# Reading the interface between a nanobody and a cupin

The starting design is a 113-residue nanobody modelled against a cupin from Alphaproteobacteria, with all three CDR loops on the target.

Target sequence: MSTKLDKKTSDLAAERKIASHKILLENDEMIVTHWVFKPGEQTGWHLHEMDYMPIQLSEGKLMFEFPDGSTNEIDYVPRTASIIKAPLEHNAINTSNMDVIALEIEFKK

Starting nanobody: QVQLQESGGGLVQAGGSLRLSCAASGTTFHLYEMGWYRQAPGKEREFVAAVTRLGRTKYADSVKGRFTISRDNAKNTVYLQMNSLKPEDTAVYYCASTNNNYWGQGTQVTVSS

Folding the sequences together gives this model.
């Protein structure tokens, strides 16, 4: 279950627009989602319950916020892939001045 | 940009059942944990139930065994099945993604004795 965030953090999230996203493929093994973040757009706070692979398709930056108040900023380099283990709760925000584009592959198994 | 719309409220006799629905628009809600909250006249809003993206649930003690939260991510919809209703369940019911501060307008549930 999600961590309860303080009101200030939740209120700040409500002020941002949600990045465009579309499921490209979903089957018994995986979900593939395409994300486009305009400057200042976010995923919103969410909990990853599946291991997943982000694949960076553009340049730019995403800043990740975590429930403990910490942050981590990632410079995007096209064609970079990684594996991230569940569980992970965060919000991702485009803090750059350009569109940030990513694929996200979530593994059901 | 995210809009939540509850439906299914109404008047029901004690012991009866209702099924609430919450439809999301503006973006897909398949990413978010969703919940139901309620507020009776003169009382603070209280937690009722929550469901994660993958279907894990949590309930307030006062509704365990009587209410069931579920979701259909393909339809961007969250449900609350309310059975064995009691007069003290009378309230306005809201669906929400509280960490993102998204709230519906609420639907009235009135349970008569």
């Amino acid at each position: 279950m999600s961590t309860k965030l303080d009101k200030k953090t939740s209120d700040l999230a409500a002020e941002r627009k949600i990045a465009s996203h579309k499921i490209l493929l979903e089957n018994d093994e995986m979900i593939v989602t395409h994300w486009v973040f305009k400057p200042g757009e976010q995923t919103g706070w969410h909990l990853h319950e599946m291991d997943y692979m982000p694949i960076q398709l553009s340049e730019g930056k995403l800043m990740f916020e975590f429930p403990d108040g910490s942050t981590n900023e990632i410079d995007y380099v096209p064609r970079t892939a990684s594996i991230i283990k569940a569980p992970l709760e965060h919000n991702a925000i485009n803090t750059s001045n350009m569109d940030v584009i990513a694929l996200e592959i979530e593994f059901k198994k | 940009q995210v809009q939540l719309q509850e439906s299914g409220g109404g008047l029901v006799q004690a012991g009866g059942s209702l099924r609430l629905s919450c439809a999301a628009s503006g973006t897909t809600f398949h990413l978010y944990e969703m919940g139901w909250y309620r507020q009776a006249p003169g009382k603070e809003r209280e937690f009722v139930a929550a469901v994660t993206r993958l279907g894990r649930t949590k309930y307030a003690d006062s509704v365990k065994g009587r209410f069931t939260i579920s979701r259909d991510n393909a339809k961007n919809t969250v449900y609350l099945q309310m059975n064995s209703l009691k007069p003290e369940d009378t309230a306005v019911y809201y669906c929400a993604s509280t960490n993102n501060n998204y709230w519906g307008q609420g639907t009235q549930v009135t349970v008569s004795s």

Numbering is sequential along each chain, not by an antibody scheme. In CDR1, the binder's L31 and Y32 meet the target's W35 and its stretch from T43 to H46. CDR2 faces the target's acidic E49 and E106, while CDR3 lies against W45 and the N-terminal segment.

Every structure here, and every gain, loss or tie, is estimated by computation rather than measured. Each round alters the reference, meaning the best design so far, and is compared with it.

## Round 1: E33Q/N99T

The binder's E33 hydrogen-bonds to target S2 and rests against M1, while N99 bonds to the backbone of T3 and L5. What happens if one loses its charge and the other becomes branched?

The pair scores far below the reference and cannot be placed reliably on the target. Threonine may be too short to keep the asparagine's bonds, though either change could be responsible.

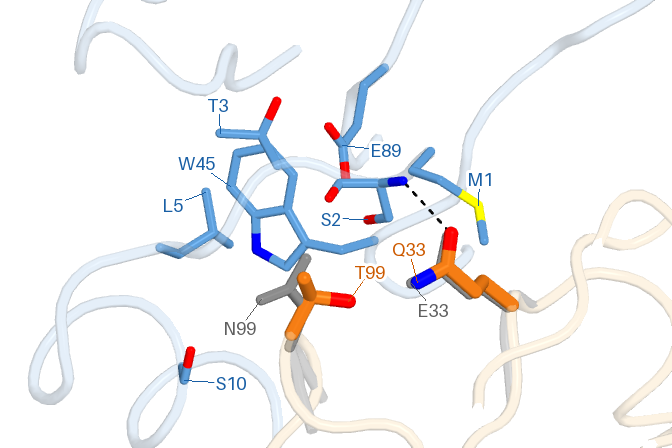
E33Q/N99T near target M1, S2, T3 and L5, with old side chains in gray, new ones in orange and target residues in blue. Throughout, dashed lines are the polar contacts of just the one model drawn; only those that persist from model to model count as bonds in the text.

## Round 2: L31I/E33I

The binder's L31 leans on target W35, and E33 bonds to S2. How does isoleucine fare at both positions?

The predicted effect is positive, and this design becomes the reference. I31 keeps W35 and adds target H46. I33 gives up the hydrogen bonds but stays against M1 and S2 and reaches L47, while binder N99 picks up a bond to S2. The added nonpolar contact plausibly outweighs the lost bonds, although neither change is isolated.

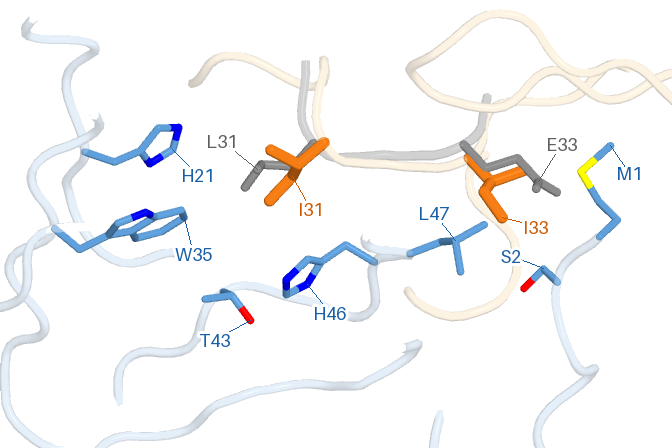
L31I/E33I beside target W35, H46, L47, M1 and S2.

## Round 3: T27S/T98N

Binder T27 only grazes target I18 and H21, and T98 grazes S10. Do such peripheral residues matter?

The changes are predicted to be strongly deleterious, leaving no dependable binding pose. The contacts do not explain this. Both threonines lose their β-branching, which might help shape the loops.

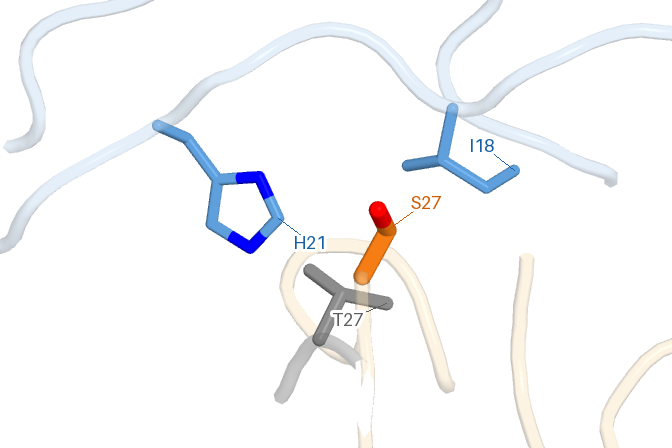
T27S near target I18 and H21, overlaid on the reference pose.

## Round 4: R53L/N101K

Binder R53 forms a salt bridge with target E106, and N101 touches S10 and hydrogen-bonds to D11. What follows from removing a positive charge at one site and adding one at the other?

The variant scores far below the reference, and its position is uncertain. Leucine cannot pair with E106, a likely cost, and lysine may fit poorly beside the target's helix.

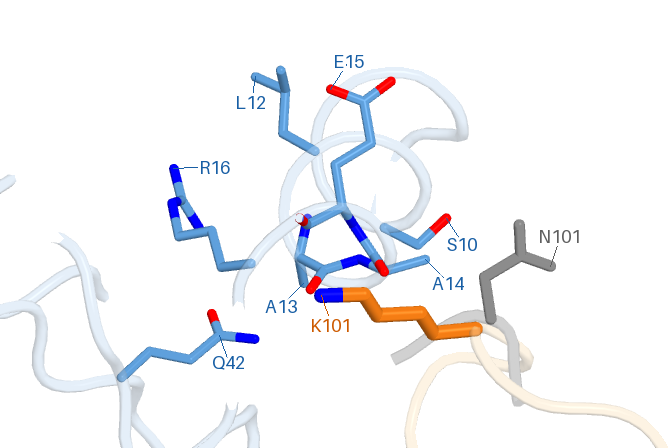
N101K near target S10, A13 and A14, overlaid on the reference pose.

## Round 5: I33Y/R53S

Binder I33 contacts target M1, S2 and L47, and R53 pairs with E106. How do an aromatic ring and a small polar residue do in their places?

The predicted effect is strongly negative, with no trustworthy pose. Serine removes the salt bridge and tyrosine may crowd L47; their separate costs are unknown.

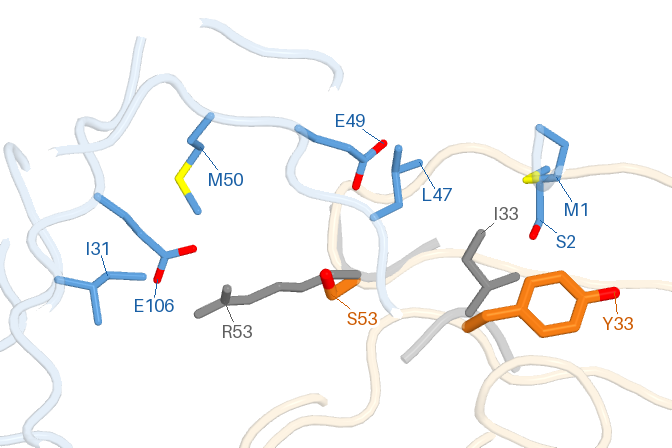
I33Y/R53S near target M1, L47 and E106, overlaid on the reference pose.

## Round 6: T52I/Y102L

Binder T52 touches target M1 and hydrogen-bonds to E49, while Y102 skims A13, A14, I18 and Q42. What is the effect of making both aliphatic?

This pair is predicted to be highly deleterious, and no clear docking emerges. Isoleucine has no hydroxyl to offer E49, which may explain part of the loss.

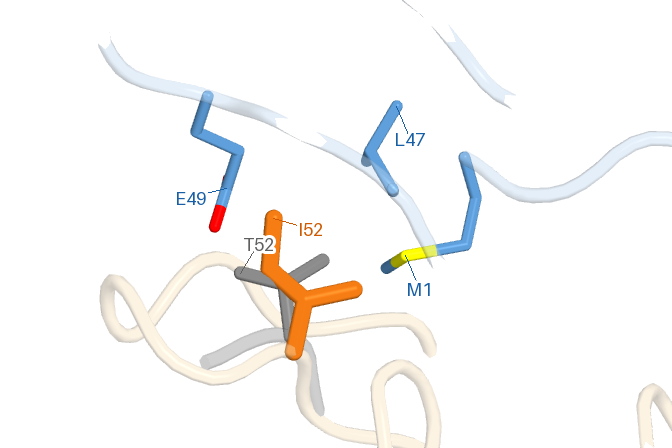
T52I near target M1, L47 and E49, overlaid on the reference pose.

## Round 7: N99R/N101G

Binder N99 bonds to target S2, E89 and the backbone of T3 and L5, and also contacts L5 and W45. N101 bonds to D11. How do arginine and glycine compare with these asparagines?

The design scores above the reference and replaces it. R99 lies against W45 and P67 and forms a salt bridge with E89. G101 makes only faint contact with S10 and A14, but neighboring N100 gains a backbone-to-backbone hydrogen bond with target A14. Binder I33 and T52 let go of M1, and I33 of S2.

Arginine seems to suit a site offering both an aromatic surface and an acid, and glycine may let the loop settle against the helix. The credit belongs to the pair.

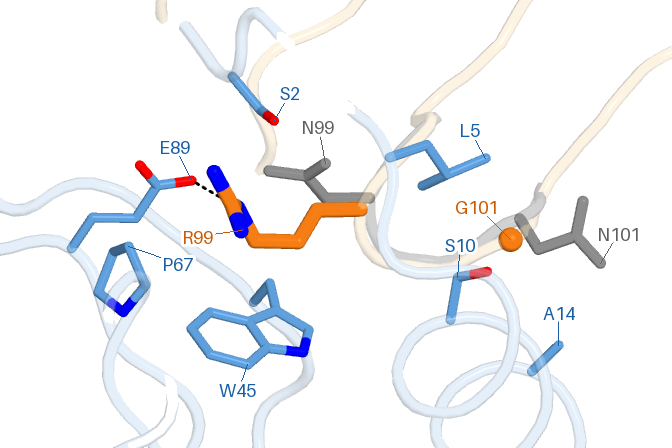
N99R/N101G beside target W45, P67, E89, S10 and A14.

## Round 8: I33F/N100T

Binder I33 now rests on target L47. N100 sits against G44 and W45 and bonds to the backbones of W45 and A14. What do phenylalanine and threonine do here?

They score far below the reference, without a credible pose. Threonine may fall short of the W45 backbone, and the ring may be too bulky at 33.

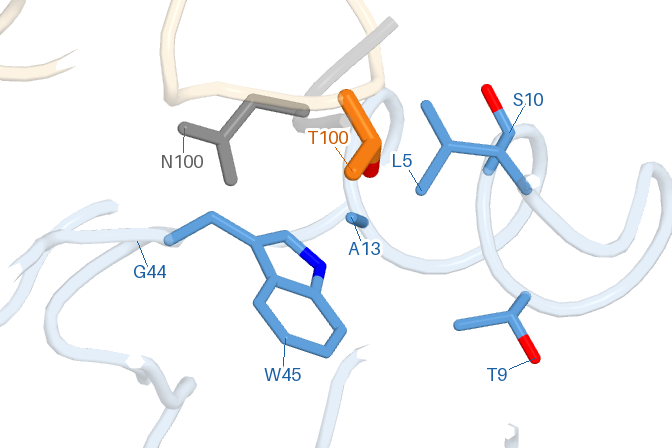
N100T near target S10, A13, G44 and W45.

## Round 9: I33R/N100S

With binder I33 against target L47 and N100 bonded to W45, how does a long cation paired with a small hydroxyl perform?

The predicted effect is sharply negative, and the placement is unreliable. Serine, like threonine, lacks asparagine's amide and reach, while arginine brings charge to a nonpolar contact. Either could matter.

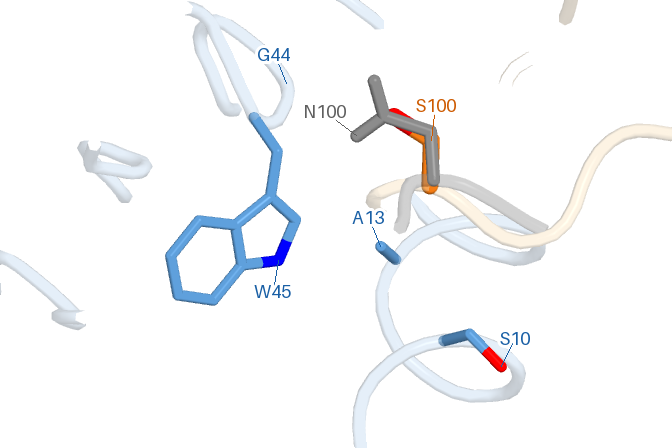
N100S near target G44 and W45, overlaid on the reference pose.

## Round 10: I33W/T98W

Binder I33 touches target L47, and T98 brushes S10. What happens with tryptophan at both?

The variant falls far below the reference in score, and its binding mode is unresolved. Crowding by one or both large rings is a reasonable guess.

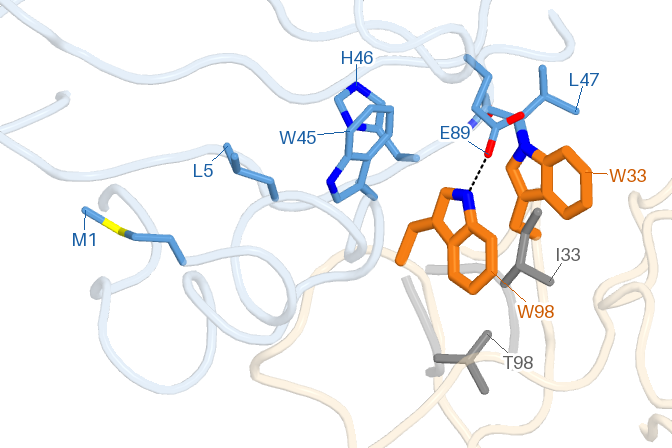
I33W/T98W near target L5, W45, H46 and L47.

## Round 11: R56V/G101D

Binder R56 makes a salt bridge with target E49, and G101 lies lightly against S10 and A14. How does a shift toward negative charge fare?

It is predicted to be strongly deleterious, with no convincing pose. Valine cannot form the bridge, and aspartate may be unwelcome near the target's D11.

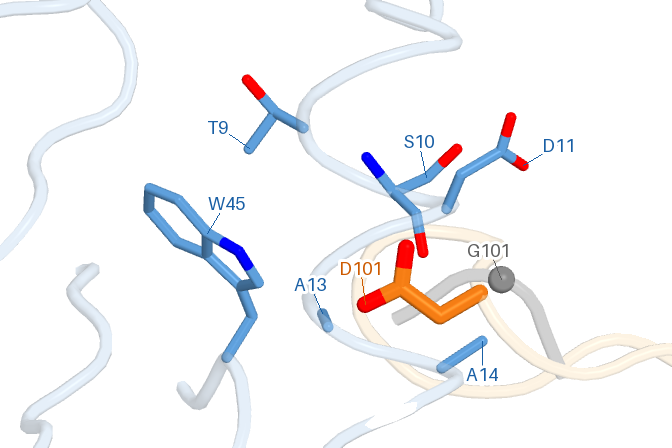
G101D near target S10, D11 and A14, overlaid on the reference pose.

## Round 12: Y32W/Y102W

Binder Y32 bonds to the backbone of target T43 and lies along G44 and W45, while Y102 contacts A14. What comes of enlarging both rings?

The design scores below the reference. W32 keeps the T43 bond but trades G44 and W45 for I18 and H46, and W102 moves from A14 to I18. The new contacts apparently do not make up for the old ones.

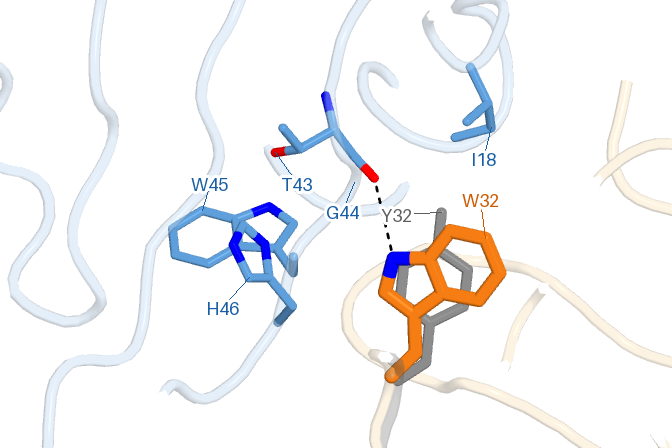
Y32W beside target I18, T43, G44, W45 and H46.

## Round 13: T28A/Y32R

Binder T28 just reaches target H21, and Y32 engages T43, G44 and W45. How do alanine and arginine compare?

The predicted effect is negative. A28 remains marginal, and R32 loses the T43 bond and only skims that stretch. Binder R99 also fits less closely against E89, though I33 regains M1 and framework residues Y37 and F47 reach target T3. As in round 12, losing tyrosine's fit along G44 and W45 is a plausible cause.

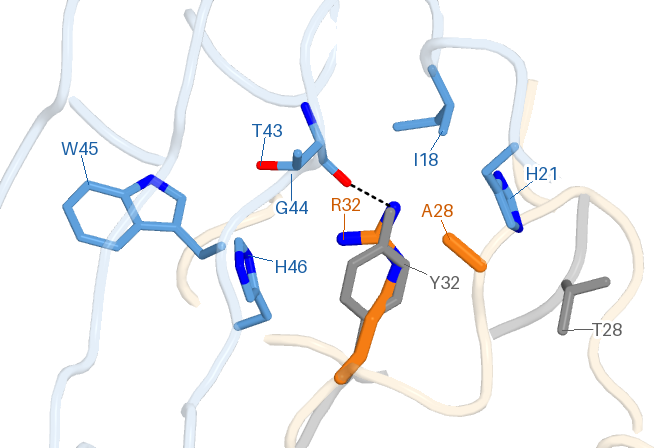
T28A/Y32R near target I18, H21, T43, G44 and W45.

## Round 14: I33R/R99I

Binder I33 contacts target L47, while R99 spans W45, P67 and E89. What if the two residues swap places?

The swap scores far below the reference and yields no reliable pose. Overall charge is unchanged, so location seems to count: 99 can no longer pair with E89, and 33 puts a charge by L47.

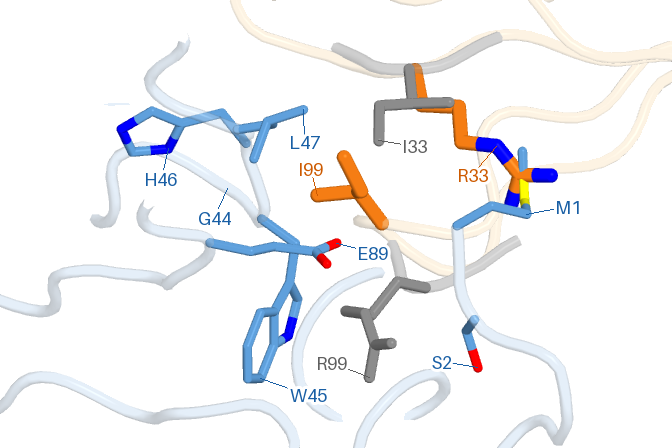
I33R/R99I near target W45, L47 and E89, overlaid on the reference pose.

## Round 15: R99Y/G101S

Binder R99 is salt-bridged to target E89, and G101 grazes S10 and A14. How do two hydroxyl-bearing residues serve instead?

They are predicted to be strongly deleterious. Y99 hydrogen-bonds to E89 and contacts S2, L5 and W45, but the salt bridge and the P67 contact are gone. S101 remains peripheral. Binder Y32 loses W45, while I33 regains M1 and the framework reaches target T3. A neutral bond to E89 and extra N-terminal contact seem to be poor compensation, though serine may also contribute.

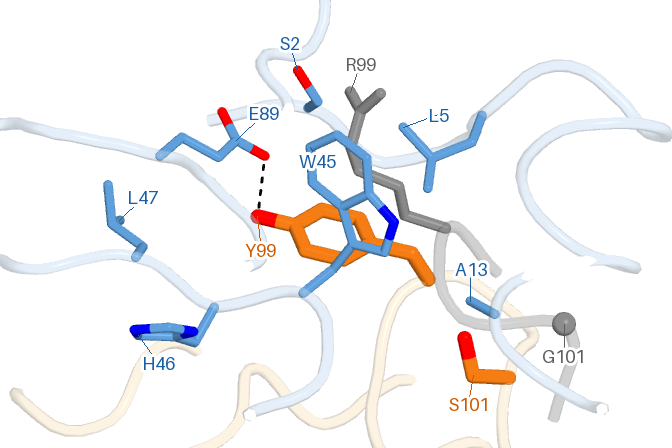
R99Y/G101S near target S2, L5, W45 and E89.

## Round 16: I33K/R53I

Binder I33 sits on target L47, and R53 bridges to E106. What results from lysine at the first and isoleucine at the second?

The predicted effect is strongly negative, and the pose is undetermined. Every replacement tried at 53 removes the E106 bridge and scores poorly, which suggests it matters, although each comes with a second change.

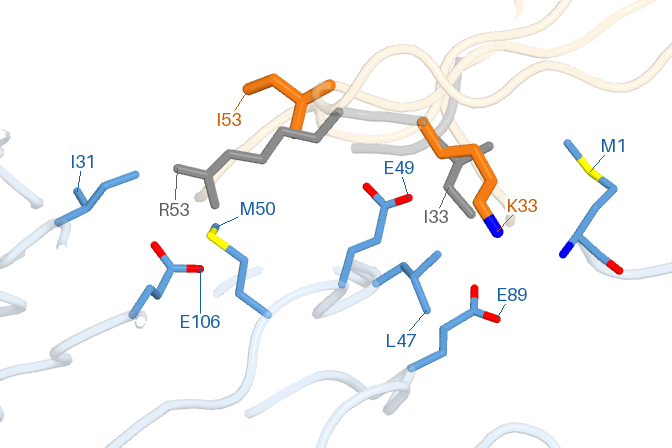
I33K/R53I near target L47, E49 and E106, overlaid on the reference pose.

## What this target wants

The best design is the one from round 7, carrying L31I/E33I/N99R/N101G. It scores above the start, and its predicted interface is moderately confident.

Final nanobody: QVQLQESGGGLVQAGGSLRLSCAASGTTFHIYIMGWYRQAPGKEREFVAAVTRLGRTKYADSVKGRFTISRDNAKNTVYLQMNSLKPEDTAVYYCASTRNGYWGQGTQVTVSS

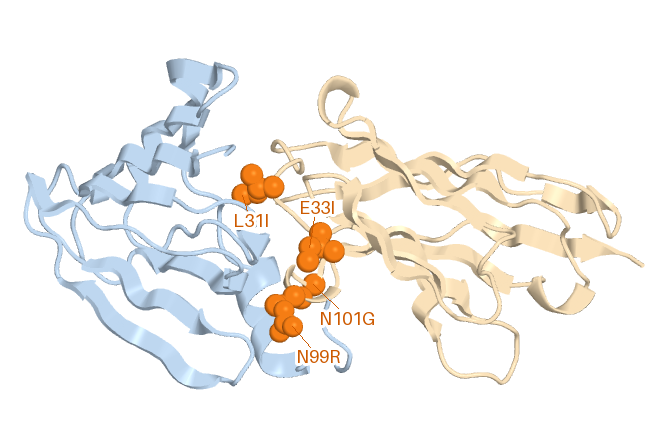
The final complex, with the target in pale blue, the binder in pale orange and side chains that differ from the start as orange spheres.

Because all changes come in pairs, preferences at single positions are inferences. In CDR1, the predictions favor compact hydrophobic residues, with I31 against target W35 and H46 and I33 against L47, flanking a Y32 that follows T43 to W45.

They also favor meeting the target's acids with arginines: binder R53 with E106, R56 with E49, and R99 with E89. The hydroxyl of binder T52 and the backbone of L54 add bonds to E49. In CDR3, the favored arrangement keeps N100 bonded to the backbones of target W45 and A14, with glycine at 101 and Y102 against A14.

The predictions argue against aromatic or positively charged residues at 33, shorter side chains at 100, replacing Y32, and giving up any of the salt bridges. Even lightly touching positions such as 27 and 98 cannot be assumed free to change.